The target is an FCD domain-containing protein from Gammaproteobacteria.

Target sequence: GEVAFAAVRVDELLLARANMEAMLVSLAIARGGDEWEADVLAKAHLLSKLEACDASEKMLDEWDLRHQAFHTAIVAGCGSYYLLQMRERLFDLAARYRFIWLRRT

Starting minibinder sequence: MLREILREALEIMLKTLNDEITPKEGKEAFKELFEEKAEEVGDEKAIKIIDLLLKPFDGLAFLAKNGGSDDEEDEEIKRELMRYI

The predicted pose of the binder on its target:
Amino acid sequence: GEVAFAAVRVDELLLARANMEAMLVSLAIARGGDEWEADVLAKAHLLSKLEACDASEKMLDEWDLRHQAFHTAIVAGCGSYYLLQMRERLFDLAARYRFIWLRRT
Amino acid sequence: MLREILREALEIMLKTLNDEITPKEGKEAFKELFEEKAEEVGDEKAIKIIDLLLKPFDGLAFLAKNGGSDDEEDEEIKRELMRYI
């Protein structure tokens, strides 16, 4: 019924996100320069500072921010403003559906 | 070095997306990749962090394919992905 339809739409959205992310990472690897590499390593370093801590709820919020910054830094090397805007739109759509997905379980 | 790690991690993710390997096989392949690179480069901390940060790609492919598996490990991967997504 309603849960089955919501699950199919979320699955389609997650598939789109996965394929977009893979394409953007591939482009970033091909196009990124020294500044891109330095930024990715900087974000990985900042995220690593939190991996040494026990998971408190405040640290989980900061971890999410740094993890998003790390993945954003990776795809930023793709060289396409419009593809990055499309990626952000898919992220916003997934955020709106996150509650529906979690209610299935 | 970073490019090579990312390229190989992306290949593992694409195999998972195309159902050539399962998400659990993909996770194991990530672990083997980083153990190999740790021996080559000697910066195990950075390599381990990169491995952990690539987990969402593995889980995104699984969620798209299965739509919420009952496997406890798969459910944990899904919860992590929902936090990032």

All structures and effects on binding described here come from computational prediction, and none has been measured in a laboratory.

The first trial combines p.Met13Arg and p.Gly68Ala, for a large predicted gain. In the binder's first helix, Met13 has no stable partner, whereas Arg13 hydrogen-bonds to the backbone of target Ala18. In a binder loop, Ala68 grazes target Ala7 and Asp11, which glycine did not. The binder also shifts, bringing its Leu17, Ile49 and Pro56 against target Asn19, Ala44 and His71, respectively. Neither substitution can be credited alone, and both enter the parent sequence, the best design so far, on which the next trial builds.

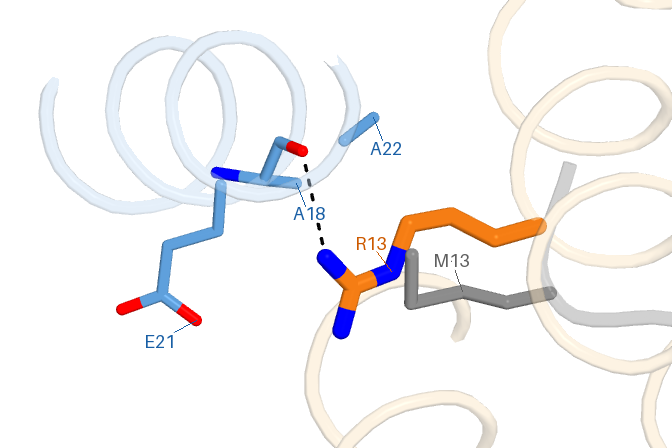
The binder's p.Met13Arg substitution, with the old side chain gray, the new one orange, and target Ala18, Glu21 and Ala22 blue. Only one of the repeated predictions is pictured each time, with dashes for its possible hydrogen bonds; the text goes by what most predictions agree on, which may be fewer bonds.

With p.Arg13Phe, the modelled interface improves. The hydrogen bond to target Ala18 gives way to an aromatic ring lying against Ala18 and Ala22. Alanines one helical turn apart offer a shallow nonpolar surface, which probably suits a flat ring better than a flexible, charged chain. Phe13 joins the parent sequence.

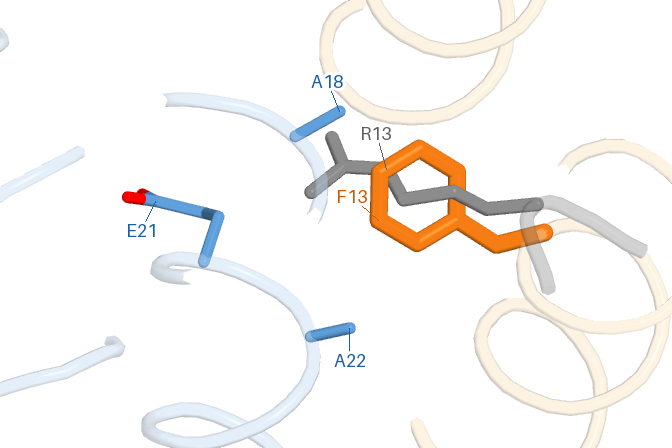
The p.Arg13Phe substitution beside target Ala18, Glu21 and Ala22.

Pairing p.Leu52Glu with p.Tyr84Phe makes computed binding go down. In the binder's third helix, Leu52 rests against target Leu47, Ser48, Glu51 and Phe70. Glutamate still reaches Leu47 and Phe70 but places a negative charge near Glu51, a plausible source of repulsion. In the fourth helix, binder Phe84 meets target Trp63 and His67, keeping the backbone hydrogen bond to His67 but losing that to His71. Either change could contribute, and neither is kept.

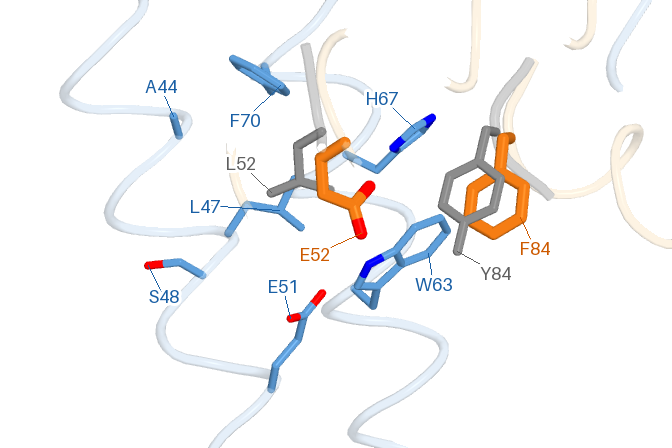
The p.Leu52Glu and p.Tyr84Phe substitutions among target Leu47, Glu51, Trp63, His67 and Phe70.

A design carrying p.Leu2Lys and p.Leu17Lys is expected to be a much weaker binder. Binder Leu2 lies against target Glu37 and Val40, while Lys2 finds no lasting contact. Binder Lys17 preserves the contact with target Ala18 and adds a hydrogen bond to Asn19. The lost packing at position 2 is the more visible explanation, although a charge beside the target's alanine surface may also be costly. The parent sequence keeps both leucines.

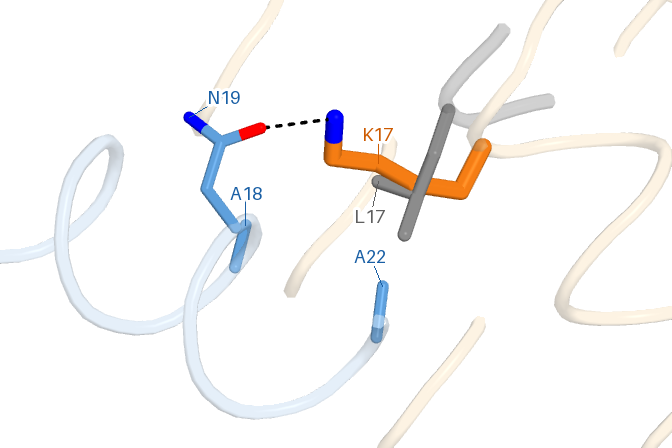
The p.Leu17Lys substitution near target Ala18, Asn19 and Ala22, with the old binder overlaid on the new pose.

The trial of p.Arg7Glu and p.Arg83Asn leaves predicted binding about level. Binder position 7 touches target Ile29 with either charge, suggesting that the contact depends on the side chain's carbon atoms. Binder Arg83 only skims target Trp63, His67 and Arg98, whereas Asn83 contacts target Ala52 and hydrogen-bonds to Asp54 and, through its backbone, Arg98. These additions bring no net benefit, and the parent sequence stands.

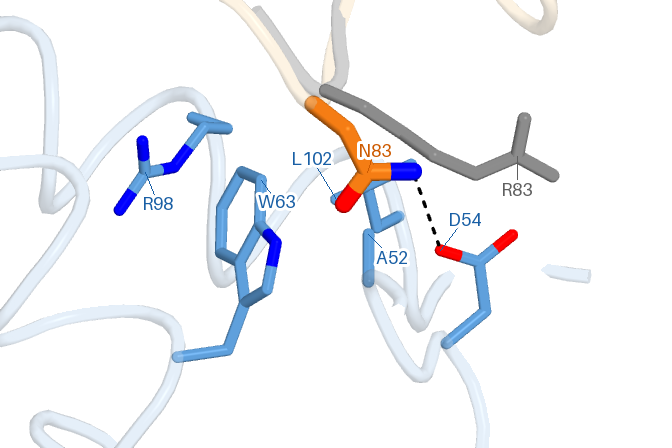
The p.Arg83Asn substitution with target Ala52, Asp54, Trp63 and Arg98.

Together, p.Arg3Lys and p.Ile50Phe are roughly equal to the parent sequence by the score. Like arginine, binder Lys3 hydrogen-bonds to the target backbone at Ile29 and Gly32. It loses the salt bridge to target Glu37 but gains contact with Trp36, so that bridge appears replaceable. Binder position 50 has no steady partner on the target in either form. Neither substitution is adopted.

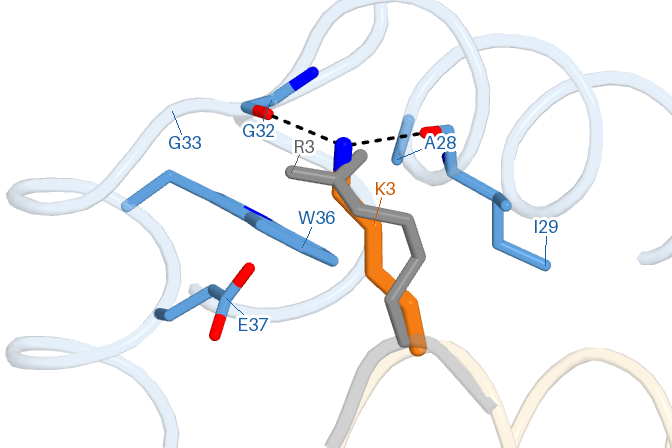
The p.Arg3Lys substitution near target Ile29, Gly32, Trp36 and Glu37.

Introducing p.Leu52Asp with p.Tyr84Phe gives a large predicted loss. The binder takes a different pose, in which Asp52 retains only target Ser48 from leucine's contacts. Binder Phe84 touches target His67, without the backbone bonds to His67 and His71. Because the glutamate trial also carried Phe84, the deeper loss points to aspartate, whose shorter chain presumably offers too little nonpolar surface for target Leu47 and Phe70. The pair is discarded.

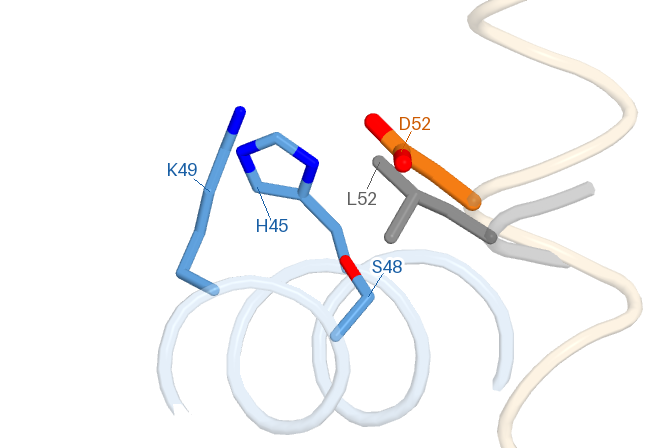
The p.Leu52Asp substitution near target His45, Ser48 and Lys49, with the old binder overlaid on the new pose.

Under p.Leu53Lys and p.Leu63Asn, the modelled interface deteriorates sharply. Binder Leu53 sits against target Phe70, but Lys53 merely brushes target Ala44 in an altered pose. Binder Asn63 loses leucine's faint contact with target Leu14. Both changes make the third helix more polar where it faces hydrophobic residues, which probably unseats it. Their shares cannot be separated, and neither is retained.

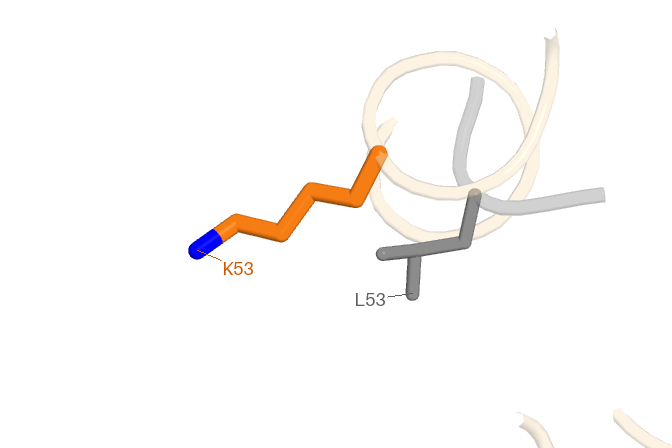
The p.Leu53Lys substitution, with the old binder overlaid on the new pose and no target residue near enough to draw.

Computed binding goes down steeply with p.Phe13Met and p.Phe57Ile. Binder Phe13 covers target Ala18 and Ala22, whereas Met13 only grazes target Val25. Binder Phe57 leans on that same valine, and Ile57 has no stable contact. The pose shifts, and binder Leu2 leaves target Glu37 and Val40. The rings may therefore help position the whole binder, although this trial isolates neither. Both remain in the parent sequence.

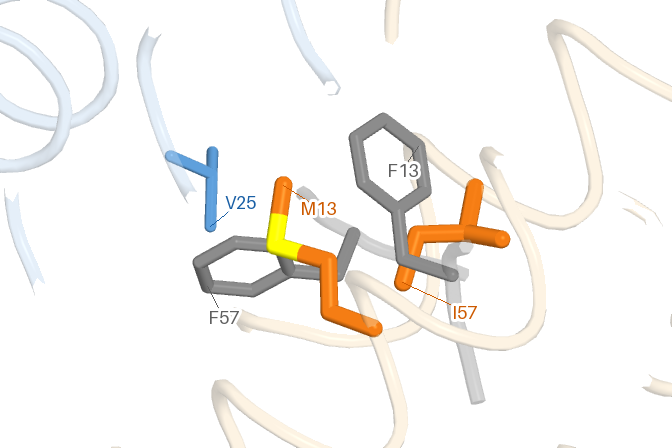
The p.Phe13Met and p.Phe57Ile substitutions around target Val25, with the old binder overlaid on the new pose.

The combination of p.Pro56Val and p.Ala68Asn is expected to be a stronger binder. Binder Val56 keeps proline's contact with target His71 and adds Phe70, while restoring a backbone amide hydrogen within the third helix. Binder Ala68 has no steady partner in the parent sequence, but Asn68 hydrogen-bonds to the backbone of target Ala7 and engages target Asp11 through both side chain and backbone. An amide suits such a site because it can donate to carbonyl and carboxylate oxygens. Either substitution may supply the gain, and both are carried forward.

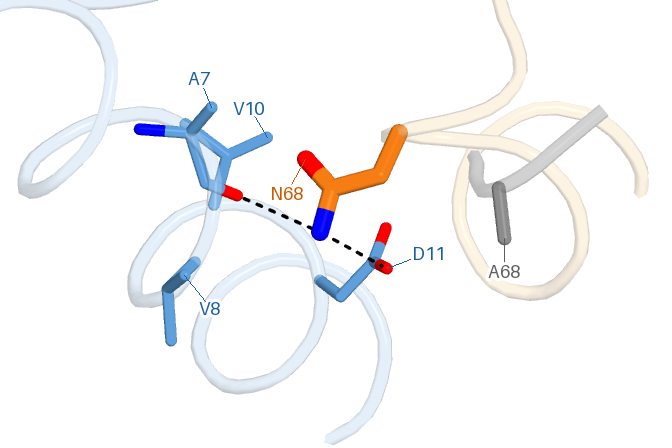
The p.Ala68Asn substitution beside target Ala7, Val8, Val10 and Asp11, with the old binder overlaid on the new pose.

Next, p.Met82Ile and p.Arg83Phe produce no clear predicted change. Binder Ile82 occupies methionine's place among target Tyr97, Arg98, Trp101 and Leu102. Binder Phe83 removes a positive charge near target Arg98 and extends beyond target Ala52 and Trp63 to Cys53, Leu60 and Leu102. Losses elsewhere, including the backbone bond from binder Ile85 to target His71, may offset this broader packing. The parent sequence is unchanged.

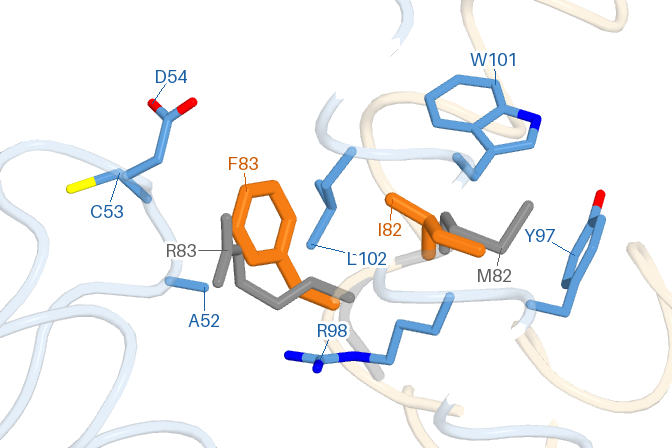
The p.Met82Ile and p.Arg83Phe substitutions among target Ala52, Cys53, Tyr97, Arg98, Trp101 and Leu102.

On its own, p.Leu63Val leaves computed binding much as it was. Binder Leu63 makes only glancing contact with target Leu14, and valine makes similarly light contact with target Leu14 and Tyr97. This marginal position seems to tolerate a smaller nonpolar side chain, but the substitution is not kept.

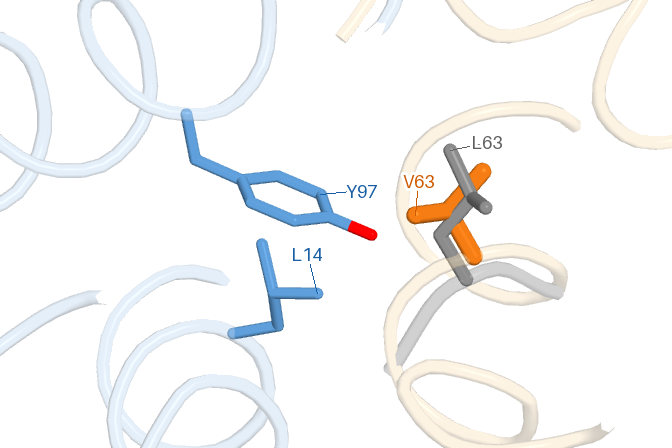
The p.Leu63Val substitution near target Leu14 and Tyr97.

With p.Leu10Phe, the modelled interface holds steady. The ring preserves binder Leu10's contacts with target Ala22, Val25 and Ser26 and also reaches Ile29. Meanwhile, binder Arg3 stops packing against target Ile29, and binder Leu17 leaves target Asn19. The extra bulk appears simply to redistribute contact, and leucine stays.

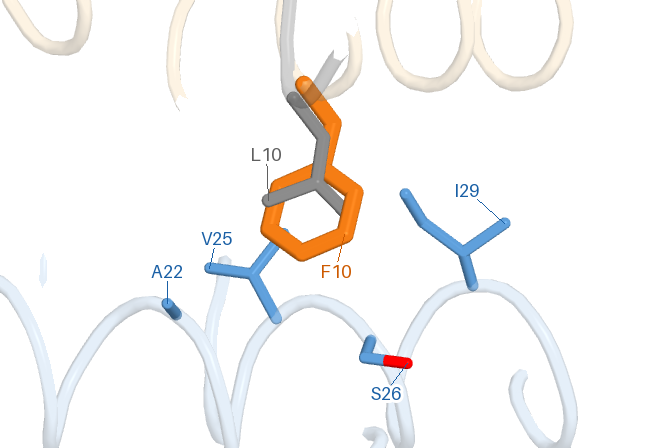
The p.Leu10Phe substitution against target Ala22, Val25, Ser26 and Ile29.

The variant with p.Leu52Tyr and p.Lys78Ile is inferior by the score. Binder Tyr52 keeps target Leu47 and Phe70, trades Ser48 for Trp63, and hydrogen-bonds to His67. Binder Ile78 rests on target Trp101 as lysine did. However, the salt bridge from binder Glu75 to target Arg104 disappears, as does the backbone bond from binder Arg83 to target Arg98. Either substitution might disturb the seating of the fourth helix, and both are dropped.

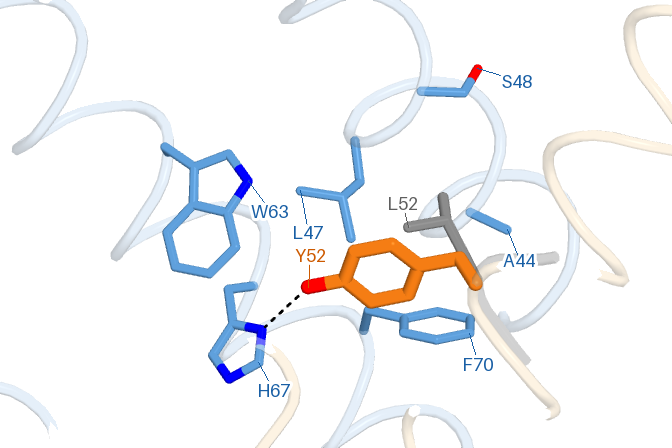
The p.Leu52Tyr substitution among target Leu47, Ser48, Trp63, His67 and Phe70.

Combining p.Leu14Ala with p.Leu63Ile brings a large predicted loss. Local contacts explain little: binder position 14 only skims the target around Ala22 before and after, and binder Ile63 meets target Leu14 more closely. Farther away, binder Leu2 loses target Glu37 and Val40, and binder Arg3 loses its bond to target Ile29. The binder's Leu14 may support the placement of the first helix, but its effect is not isolated. The parent sequence is retained.

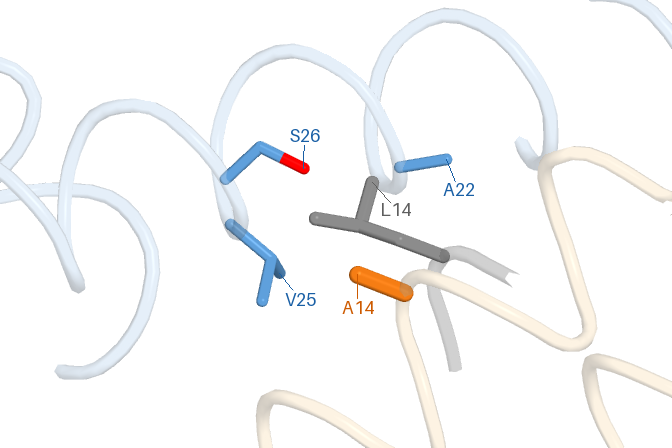
The p.Leu14Ala substitution near target Ala22, Val25 and Ser26, with the old binder overlaid on the new pose.

After p.Leu53Met and p.Ile85Val, expected binding is about the same. Binder Met53 maintains leucine's contact with target Phe70, consistent with a preference for nonpolar side chains there. At the binder's end, Val85 gives up the backbone bond to target His71 and only brushes target Arg17, His67, His71 and Arg98, at no evident net cost. Neither change is taken up.

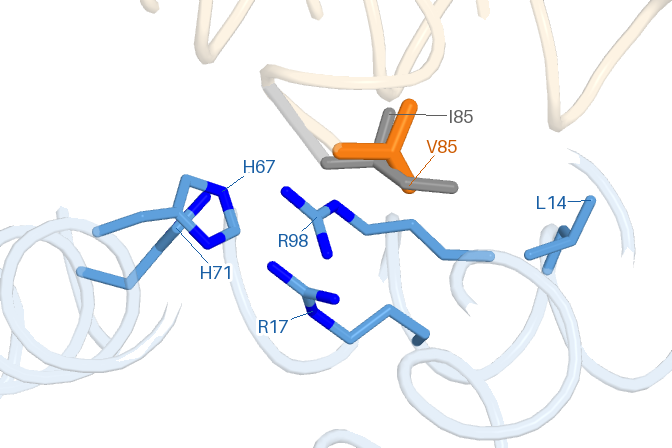
The p.Ile85Val substitution near target Arg17, His67, His71 and Arg98.

The pairing of p.Leu10Tyr and p.Leu63Phe is essentially neutral by the score. Binder Tyr10 covers target Ala22, Val25 and Ser26 just as leucine does, and binder Phe63 settles more fully on target Leu14. Elsewhere, binder Ile85 loses target His71 and Arg98. Both sites seem to have room for a ring, but without a net advantage the parent sequence stays.

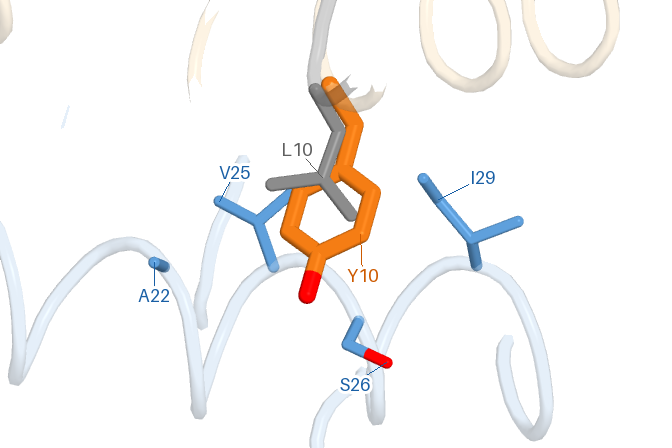
The p.Leu10Tyr substitution beside target Ala22, Val25, Ser26 and Ile29.

The best design overall comes from the tenth trial. It differs from the start by p.Met13Phe, p.Pro56Val and p.Gly68Asn, is expected to be a much stronger binder, and has a confidently modelled interface.

Final sequence: MLREILREALEIFLKTLNDEITPKEGKEAFKELFEEKAEEVGDEKAIKIIDLLLKVFDGLAFLAKNGNSDDEEDEEIKRELMRYI

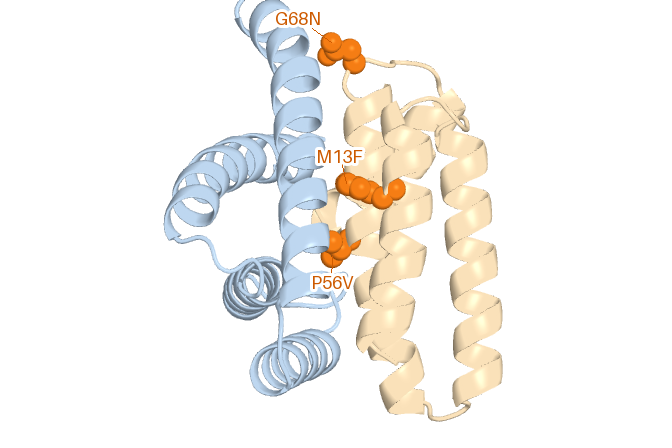
The whole final complex, with the target pale blue, the binder pale orange and the side chains that differ from the start as orange spheres.

For this target, the predictions favor nonpolar helical faces bordered by hydrogen bonds. On the binder's first helix, they favor leucine at position 2 against target Val40 and Leu41, an aromatic ring at 13 over target Ala18 and Ala22, and leucine at 17. Binder position 3 reaches the target backbone with arginine or lysine, and position 10 accepts leucine or a ring. On the third helix, the favored set is Leu52, leucine or methionine at 53, and Val56 around target Phe70, with binder Phe57 on target Val25. Binder Asn68, introduced together with Val56, supplies an amide for target Ala7 and Asp11. On the fourth helix, methionine or isoleucine at 82 fits beside target Tyr97 and Trp101, while the backbone of binder Tyr84 bonds to target His67 and His71.

The predictions disfavor designs with an acidic residue at binder position 52, especially aspartate. Other paired substitutions argue for caution with lysine at 2, 17 or 53, with tyrosine at 52, with removing the rings at 13 and 57, and with shortening binder Leu14. Added bulk at binder positions 10, 63 and 83 is tolerated, but the extra contact brings no predicted gain in the combinations tried.